Redesigning a small helical binder for a DUF2793 domain-containing protein

The target is a DUF2793 domain-containing protein from Pseudomonadota, and the sequence used here may be only one domain of it.

Target sequence: MVTAGWQFSDPPNVAVVASQKIVLSGGWIAYVSHDSDDGAWQFHSSQSEPVSEEDAMVVSLQSIVMLDPTVIELADLPLGWHAWRSSKSSVWQRKMM

The binder is an 82-residue minibinder built mostly of helices.

Starting binder sequence: MKLTKEEKKLAKKLEKLGEEVYEEAKKYGVKEYEKLEKEYGKKFIKLQSEFFKENGDVIPNYKYMLKLREKYTRKIRKLINQ

Folding the sequences together gives this model.
């Protein structure tokens, strides 16, 4: 009942991978993946490149949503899909990886 | 010098998980290793997720934790090449 505001099936505390630029420097989120192999969510500021381990951070999903609520539009992104956009205000495009 | 007290607890859990999966991989051999890697990844994420219940929303020494995952993934993959 009180949880009606959380739209992801994963809990708010789930660990996700995000680019340091997004978490530390205010970079906008350009690319999201929902990985089929381990269920991981990834959030990146560059268009299509996966995060290298040197650029990665591990944070809670709720912290990403707080930083950029537009990712809520991707709460139903299926396992094995990714999404991208060309600007902070552009519509997400989605595709199976 | 680098890990907080709570991160040391997390790292011990992640190491224990890695050792357990490695020992299990030795029993199953090559044909099951992809399944074991997927299960390892899911359990690794779960342990990190539990950390956030009481310890904020960031793992301060995240690179150490990612390198632990890489270490055990490599150990498991080496079983295939032997």
């Amino acid at each position: 009942m009180v949880t009606a505001g959380w739209q992801f099936s994963d809990p708010p505390n789930v660990a996700v991978v995000a680019s340091q630029k997004i978490v530390l420097s205010g970079g906008w989120i350009a690319y999201v993946s929902h990985d089929s192999d381990d269920g991981a969510w990834q959030f990146h500021s560059s268009q299509s490149e996966p995060v290298s381990e040197e650029d990665a951070m591990v944070v809670s999903l709720q912290s990403i949503v707080m930083l950029d609520p537009t990712v809520i539009e991707l709460a139903d992104l299926p396992l094995g899909w990714h999404a991208w956009r060309s600007s902070k205000s552009s519509v997400w495009q989605r595709k199976m990886m | 010098m680098k890990l907080t007290k709570e991160e040391k607890k997390l790292a011990k859990k992640l190491e224990k998980l890695g050792e357990e999966v490695y020992e299990e991989a030795k029993k199953y051999g090559v044909k099951e290793y992809e399944k074991l890697e997927k299960e390892y990844g899911k359990k690794f994420i779960k342990l990190q997720s539990e950390f956030f219940k009481e310890n904020g929303d960031v793992i301060p020494n995240y690179k150490y934790m990612l390198k632990l995952r890489e270490k055990y993934t490599r150990k498991i993959r080496k079983l295939i090449n032997q």

The structures and the outcomes described here were all computed, not measured. Whether any of these designs truly binds is unknown.

In the starting model, the binder used its second helix, its third helix and the loop between them. On helix 2, Lys38 and Lys42 lay against the target's acidic Asp37 and Asp38, while Ile45 sat against Asp38 and Ala40. One turn further on, the side chain of Ser49 hydrogen-bonded to the backbone of Ala15, and its own backbone bonded to Asn13. Phe52 then covered Asn13, Ala15 and the strand from Val58 to Ser60. In the loop, Asp57 made hydrogen bonds to the target's Ser60 and Gln62. On helix 3, Tyr62 reached Gln20 and the strand from Ala56 to Val58, Leu66 touched Val58, and Arg69 formed a salt bridge with Asp38. Glu70 sat near the target's Glu53, a pairing of like charges.

The first design carried the mutation D57H, in the loop. It was inferior by the score, so the starting design remained the current lead. Asp57 had bonded to Ser60 and Gln62 of the target, whereas the histidine had no reliably modelled position, so its contacts can't be read. One plausible reason is that a bulkier ring without the carboxylate could not replace those polar contacts.

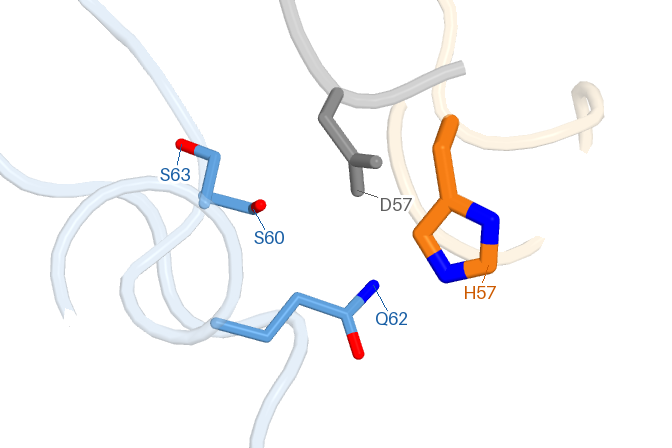
The D57H mutation, with the old side chain in gray, the new one in orange and the target's Ser60, Gln62 and Ser63 in blue, laid onto the earlier design's pose. Each close-up shows one of several predicted models, with close polar atoms joined by dashes; the description keeps to bonds found in a majority of the models.

The next design paired two mutations, I59Y in the loop and K63H at the start of helix 3. Together they were computed to be strongly unfavorable, and neither was kept. Ile59 had touched the target's Val58, and Lys63 had rested on Glu54. Neither new side chain was placed with confidence. Losing lysine's full positive charge beside an acidic residue may have hurt, but the two changes were never separated, so the blame cannot be assigned.

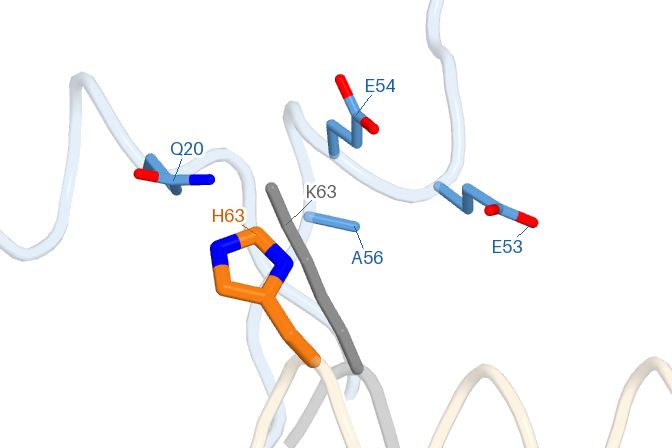
The K63H mutation near the target's Gln20, Glu53, Glu54 and Ala56.

F52V followed, on the face of helix 2 that meets the target's strands. Predicted affinity was much lower, and the phenylalanine stayed. Phe52 had spread over Asn13, Ala15, Val58, Val59 and Ser60. Valine is far smaller and has no ring, so it probably could not cover that surface, although its modelled position was too uncertain to show what it did touch.

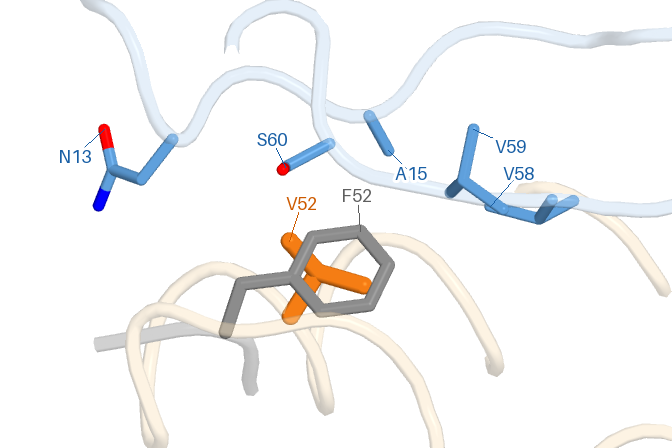
The F52V mutation near the target's Asn13, Ala15, Val58, Val59 and Ser60.

Y22F altered helix 1, away from the interface. The model rated this design more likely to bind, and it became the current lead. Neither the tyrosine nor the phenylalanine had a steady contact with the target, so the contacts don't account for the gain. The change removes one hydroxyl group and keeps the ring, and any benefit would have to be indirect.

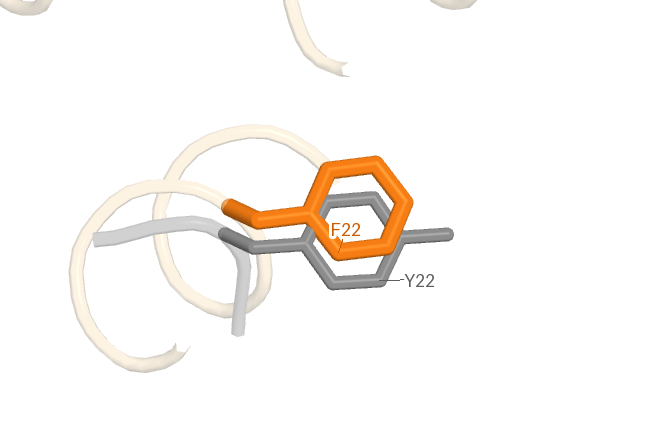
The Y22F mutation on helix 1, with no target residue close enough to be drawn.

On that lead, I45M was tried in the middle of helix 2. It was expected to reduce affinity by a large margin and was dropped. Ile45 had sat against Asp38 and Ala40; the methionine moved to Ala15 instead, and the loop contacts of Val58 and Ile59 with the target disappeared. Both side chains are greasy, so the difference may lie in shape, with the longer, more flexible methionine fitting this spot less well.

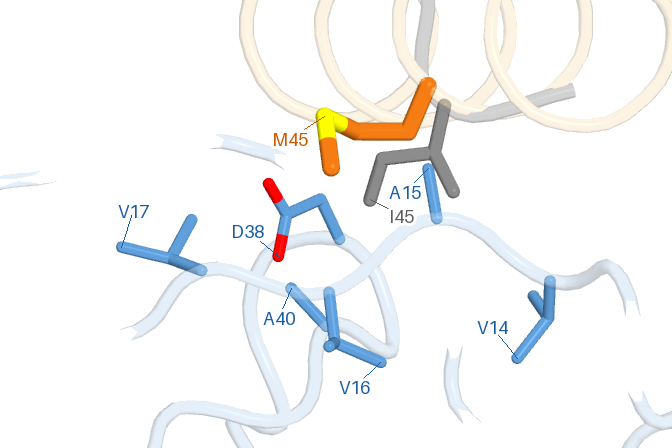
The I45M mutation near the target's Val14, Ala15, Val16, Val17, Asp38 and Ala40.

The next design returned to position 45 and added a loop change: I45V with D57E. The pair was far inferior by the score, and the lead was unchanged. Before, Ile45 held its place against Asp38 and Ala40, and Asp57 bonded to Ser60 and Gln62. Afterward neither replacement had a trustworthy position. Glutamate keeps the negative charge but is longer, which may not suit the short reach to those polar residues. With both mutations present, this design alone can't say which did the damage.

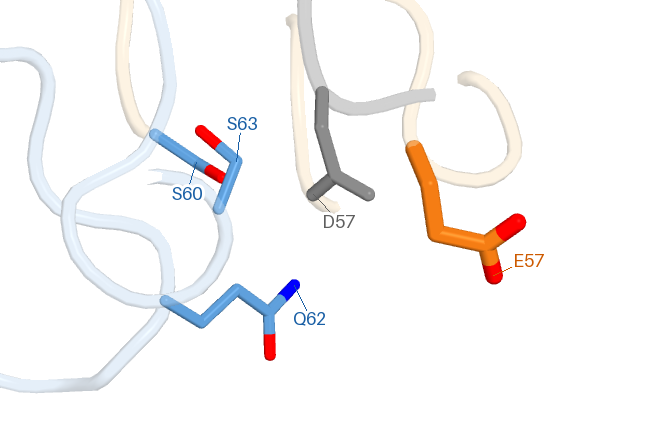
The D57E mutation near the target's Ser60, Gln62 and Ser63, laid onto the earlier design's pose.

E50D on helix 2 and L66M on helix 3 were then tested together. The combination was computed to be favorable, and both mutations were carried forward. Residue 50 only grazed the target's Asn13 before and after, and residue 66 kept its contact with Val58. Methionine's flexibility might help it settle on that valine, but the contacts hardly changed, and the gain can't be credited to either mutation.

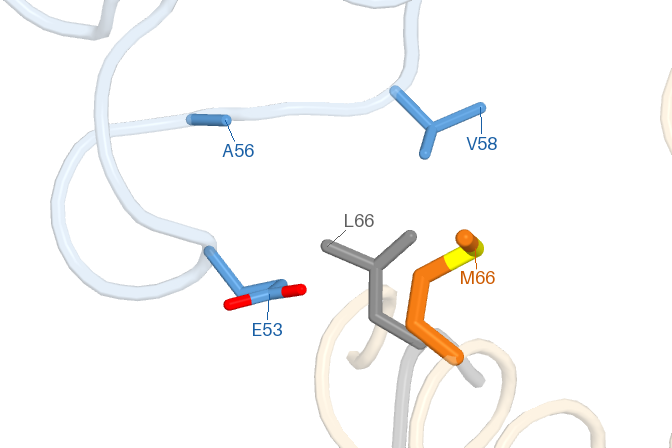
The L66M mutation near the target's Glu53, Ala56 and Val58.

R69H, further along helix 3, came next. Predicted affinity was lower, and arginine was retained. Arg69 had formed a salt bridge with the target's Asp38, while the histidine made no steady contact at all. Histidine is shorter and usually mostly uncharged near neutral pH, which probably explains the lost partnership. The hydrogen bond from Tyr62 to the backbone of Ala56 was lost as well.

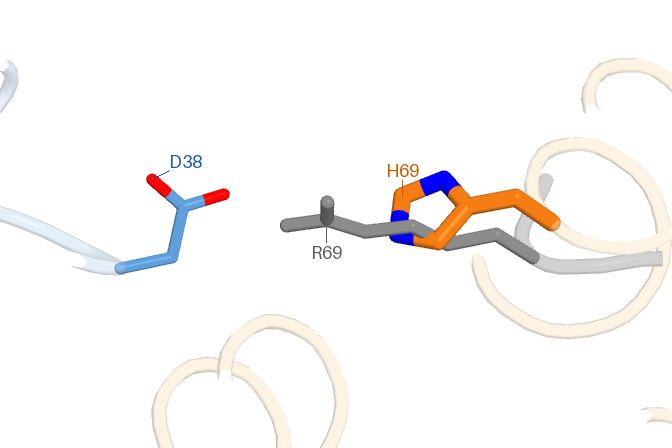
The R69H mutation near the target's Asp38.

Y62F, at the start of helix 3, took away a single hydroxyl. This design was less likely to bind, by the model, and the tyrosine stayed. The ring still lay against Ala56, Met57 and Val58, but the side-chain hydrogen bonds to Gln20 and to the backbone of Ala56 were gone. The likely cost is therefore polar: phenylalanine can supply the ring but not the bonds.

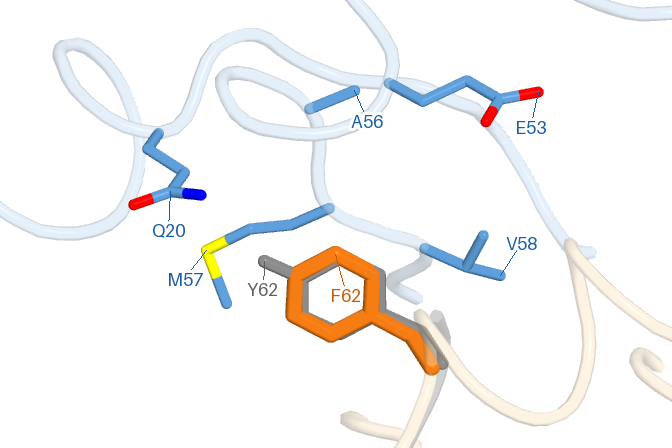
The Y62F mutation near the target's Gln20, Glu53, Ala56, Met57 and Val58.

Position 45 was changed again, this time with I45L. It was inferior by the score and was not adopted. Leucine kept the contact with Ala40 but exchanged Asp38 for Ala15, and Met66 lost its touch on Val58. Leucine and isoleucine have the same atoms in a different branching pattern, so shape rather than greasiness seems the likelier issue.

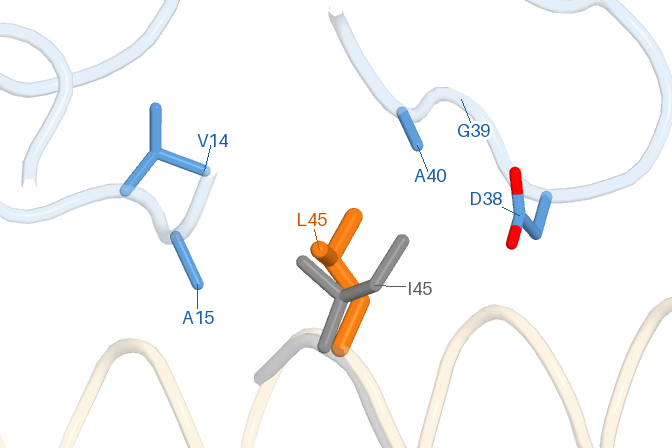
The I45L mutation near the target's Val14, Ala15, Asp38, Gly39 and Ala40.

P60L changed the loop just before helix 3. It was expected to enhance affinity and became part of the current lead. Pro60 had no steady contact with the target; Leu60 paired backbone to backbone with Val58 and laid its side chain on the same residue. Ile59 gained contacts with Val23 and Met57, while Asp57 gave up its backbone bond to Ser60. Leucine has a backbone NH that proline lacks, as well as a flexible greasy side chain, and either could have helped.

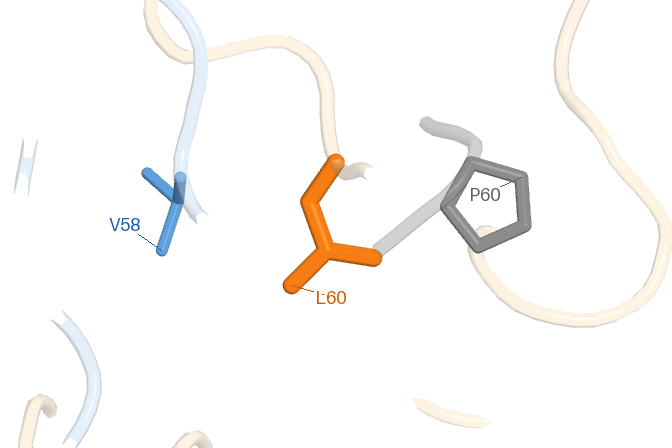
The P60L mutation near the target's Val58.

F52L then tested a larger greasy replacement at position 52 than valine. Predicted affinity was again lower, and Phe52 was kept. Leucine still touched Ala15, Val59 and Ser60 but lost Asn13 and Val58, and nearby contacts from Asp57 and Lys63 went too. As with valine, the smaller, ringless side chain probably covers too little of the surface.

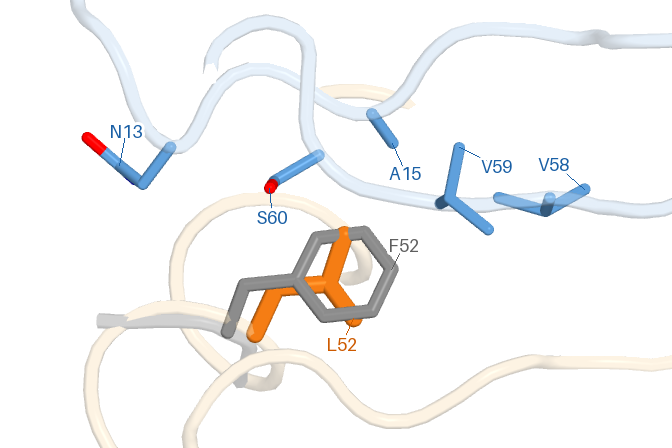
The F52L mutation near the target's Asn13, Ala15, Val58, Val59 and Ser60.

Y28G replaced a large aromatic residue on helix 1 with the smallest one. The design was superior by the score, and the glycine was carried forward. Neither residue had a steady contact with the target, and the one recorded change was a loss, the backbone bond between Tyr62 and Ala56. The interface offers no explanation. Glycine usually loosens a helix, so the result deserves some caution.

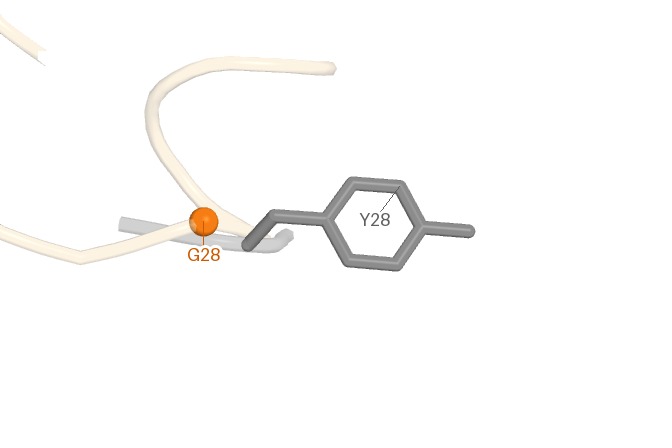
The Y28G mutation on helix 1, the old binder laid onto the new pose, with no target residue close enough to be drawn.

I45V was now tried by itself. It was computed to be unfavorable, and isoleucine stayed. Valine merely grazed Ala15, where Ile45 had rested on Asp38 and Ala40, and contacts from Lys38, Lys42 and Gln48 were lost nearby. Valine is one carbon shorter, which may leave the site underfilled. This shows that the mutation is predicted to hurt without D57E, though it doesn't clear D57E of blame in the earlier pair.

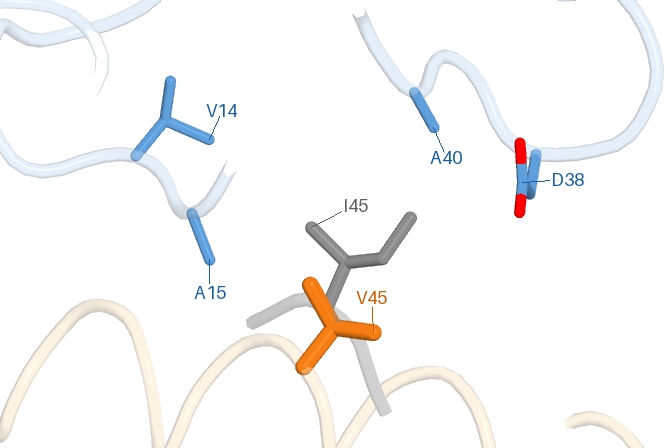
The I45V mutation near the target's Val14, Ala15, Asp38 and Ala40.

L60A trimmed the loop leucine to a single methyl group. The model considered this design much less likely to bind, so Leu60 remained. The backbone bond to Val58 survived, but the side chain no longer covered that valine, and Lys38 and Lys42 lost their places beside the acidic pair. It appears that the backbone bond alone is not enough and that the leucine side chain matters.

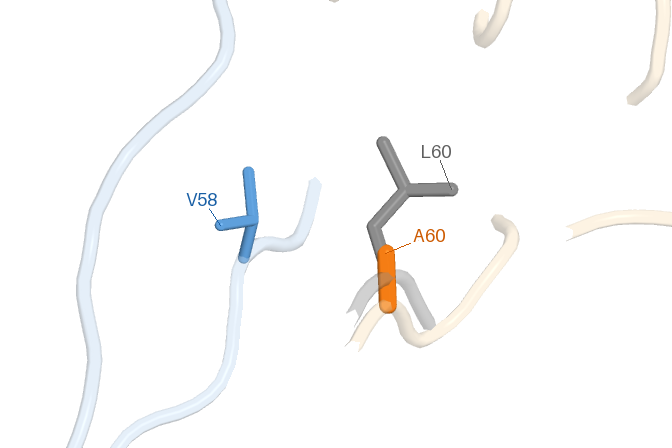
The L60A mutation near the target's Val58.

G41A added a methyl group on helix 2. It was expected to reduce affinity, and the glycine was kept. Gly41 had only brushed Asp38, and the alanine made no steady contact. Around it, Lys38, Lys42 and Ile45 lost contacts with Asp37, Asp38 and Ala40. Even a small added group may be unwelcome this close to the target.

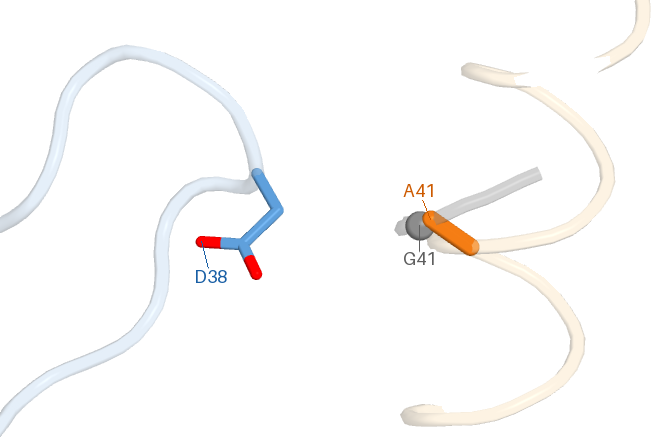
The G41A mutation near the target's Asp38.

K53Q exchanged a charged side chain for a neutral polar one near the end of helix 2. Predicted affinity was essentially unchanged, and the lead kept its lysine. Both residues lay against Asn13. Since that neighbor is itself uncharged, the positive charge probably adds little here.

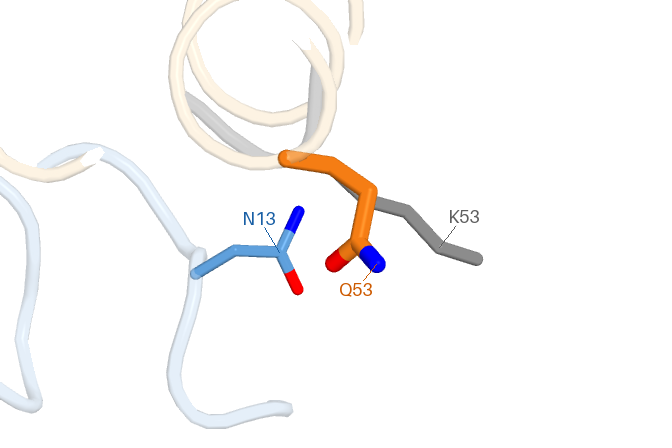
The K53Q mutation near the target's Asn13.

L60F put a bulky ring at the loop position. This design was far inferior by the score and was not adopted. The backbone bond to Val58 held once more, but the ring did not keep leucine's side-chain contact, and the lysines again lost Asp37 and Asp38. Phenylalanine is greasy enough, so its size or rigidity is the likelier problem.

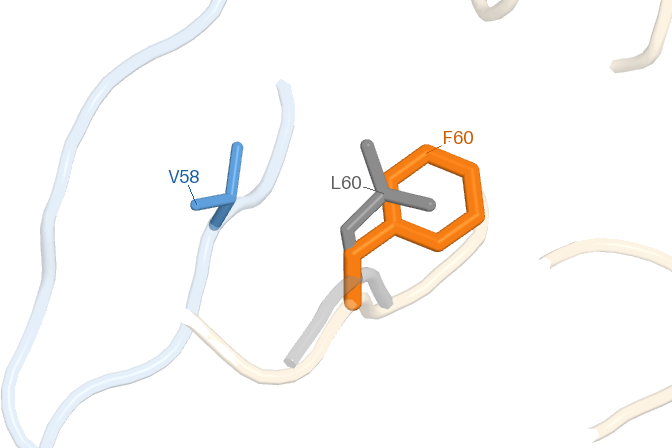
The L60F mutation near the target's Val58.

The best design overall was therefore the lead containing Y22F, Y28G, E50D, P60L and L66M, and its predicted affinity was far higher than that of the starting design.

Final binder sequence: MKLTKEEKKLAKKLEKLGEEVFEEAKKGGVKEYEKLEKEYGKKFIKLQSDFFKENGDVILNYKYMMKLREKYTRKIRKLINQ

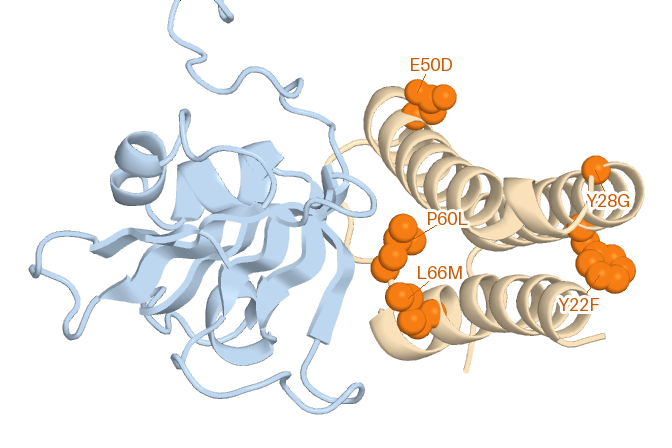
The whole final complex, with the target in pale blue, the binder in pale orange and the side chains that differ from the start shown as orange spheres.

For this target, the predictions favor a binder that meets the strand from Ala56 to Ser60 with greasy and aromatic side chains and the Asp37–Asp38 pair with positive charge. Position 52 wants phenylalanine, since both smaller replacements did worse. Position 45 wants isoleucine: methionine, leucine and valine are all greasy, and all fell short. Position 60 favors leucine over proline, alanine or phenylalanine. Position 62 needs tyrosine's ring and its hydroxyl, and position 69 needs arginine to pair with Asp38. Aspartate looks best at 57, although the glutamate evidence is clouded by a second mutation. Gly41 is best left small, while position 53 tolerates either lysine or glutamine. Lys63 suits its acidic surroundings, but its replacement was tested only alongside I59Y. The gains from helix 1, and from the paired changes at 50 and 66, are worth keeping in the model, but they don't yet teach a clear rule about contacts.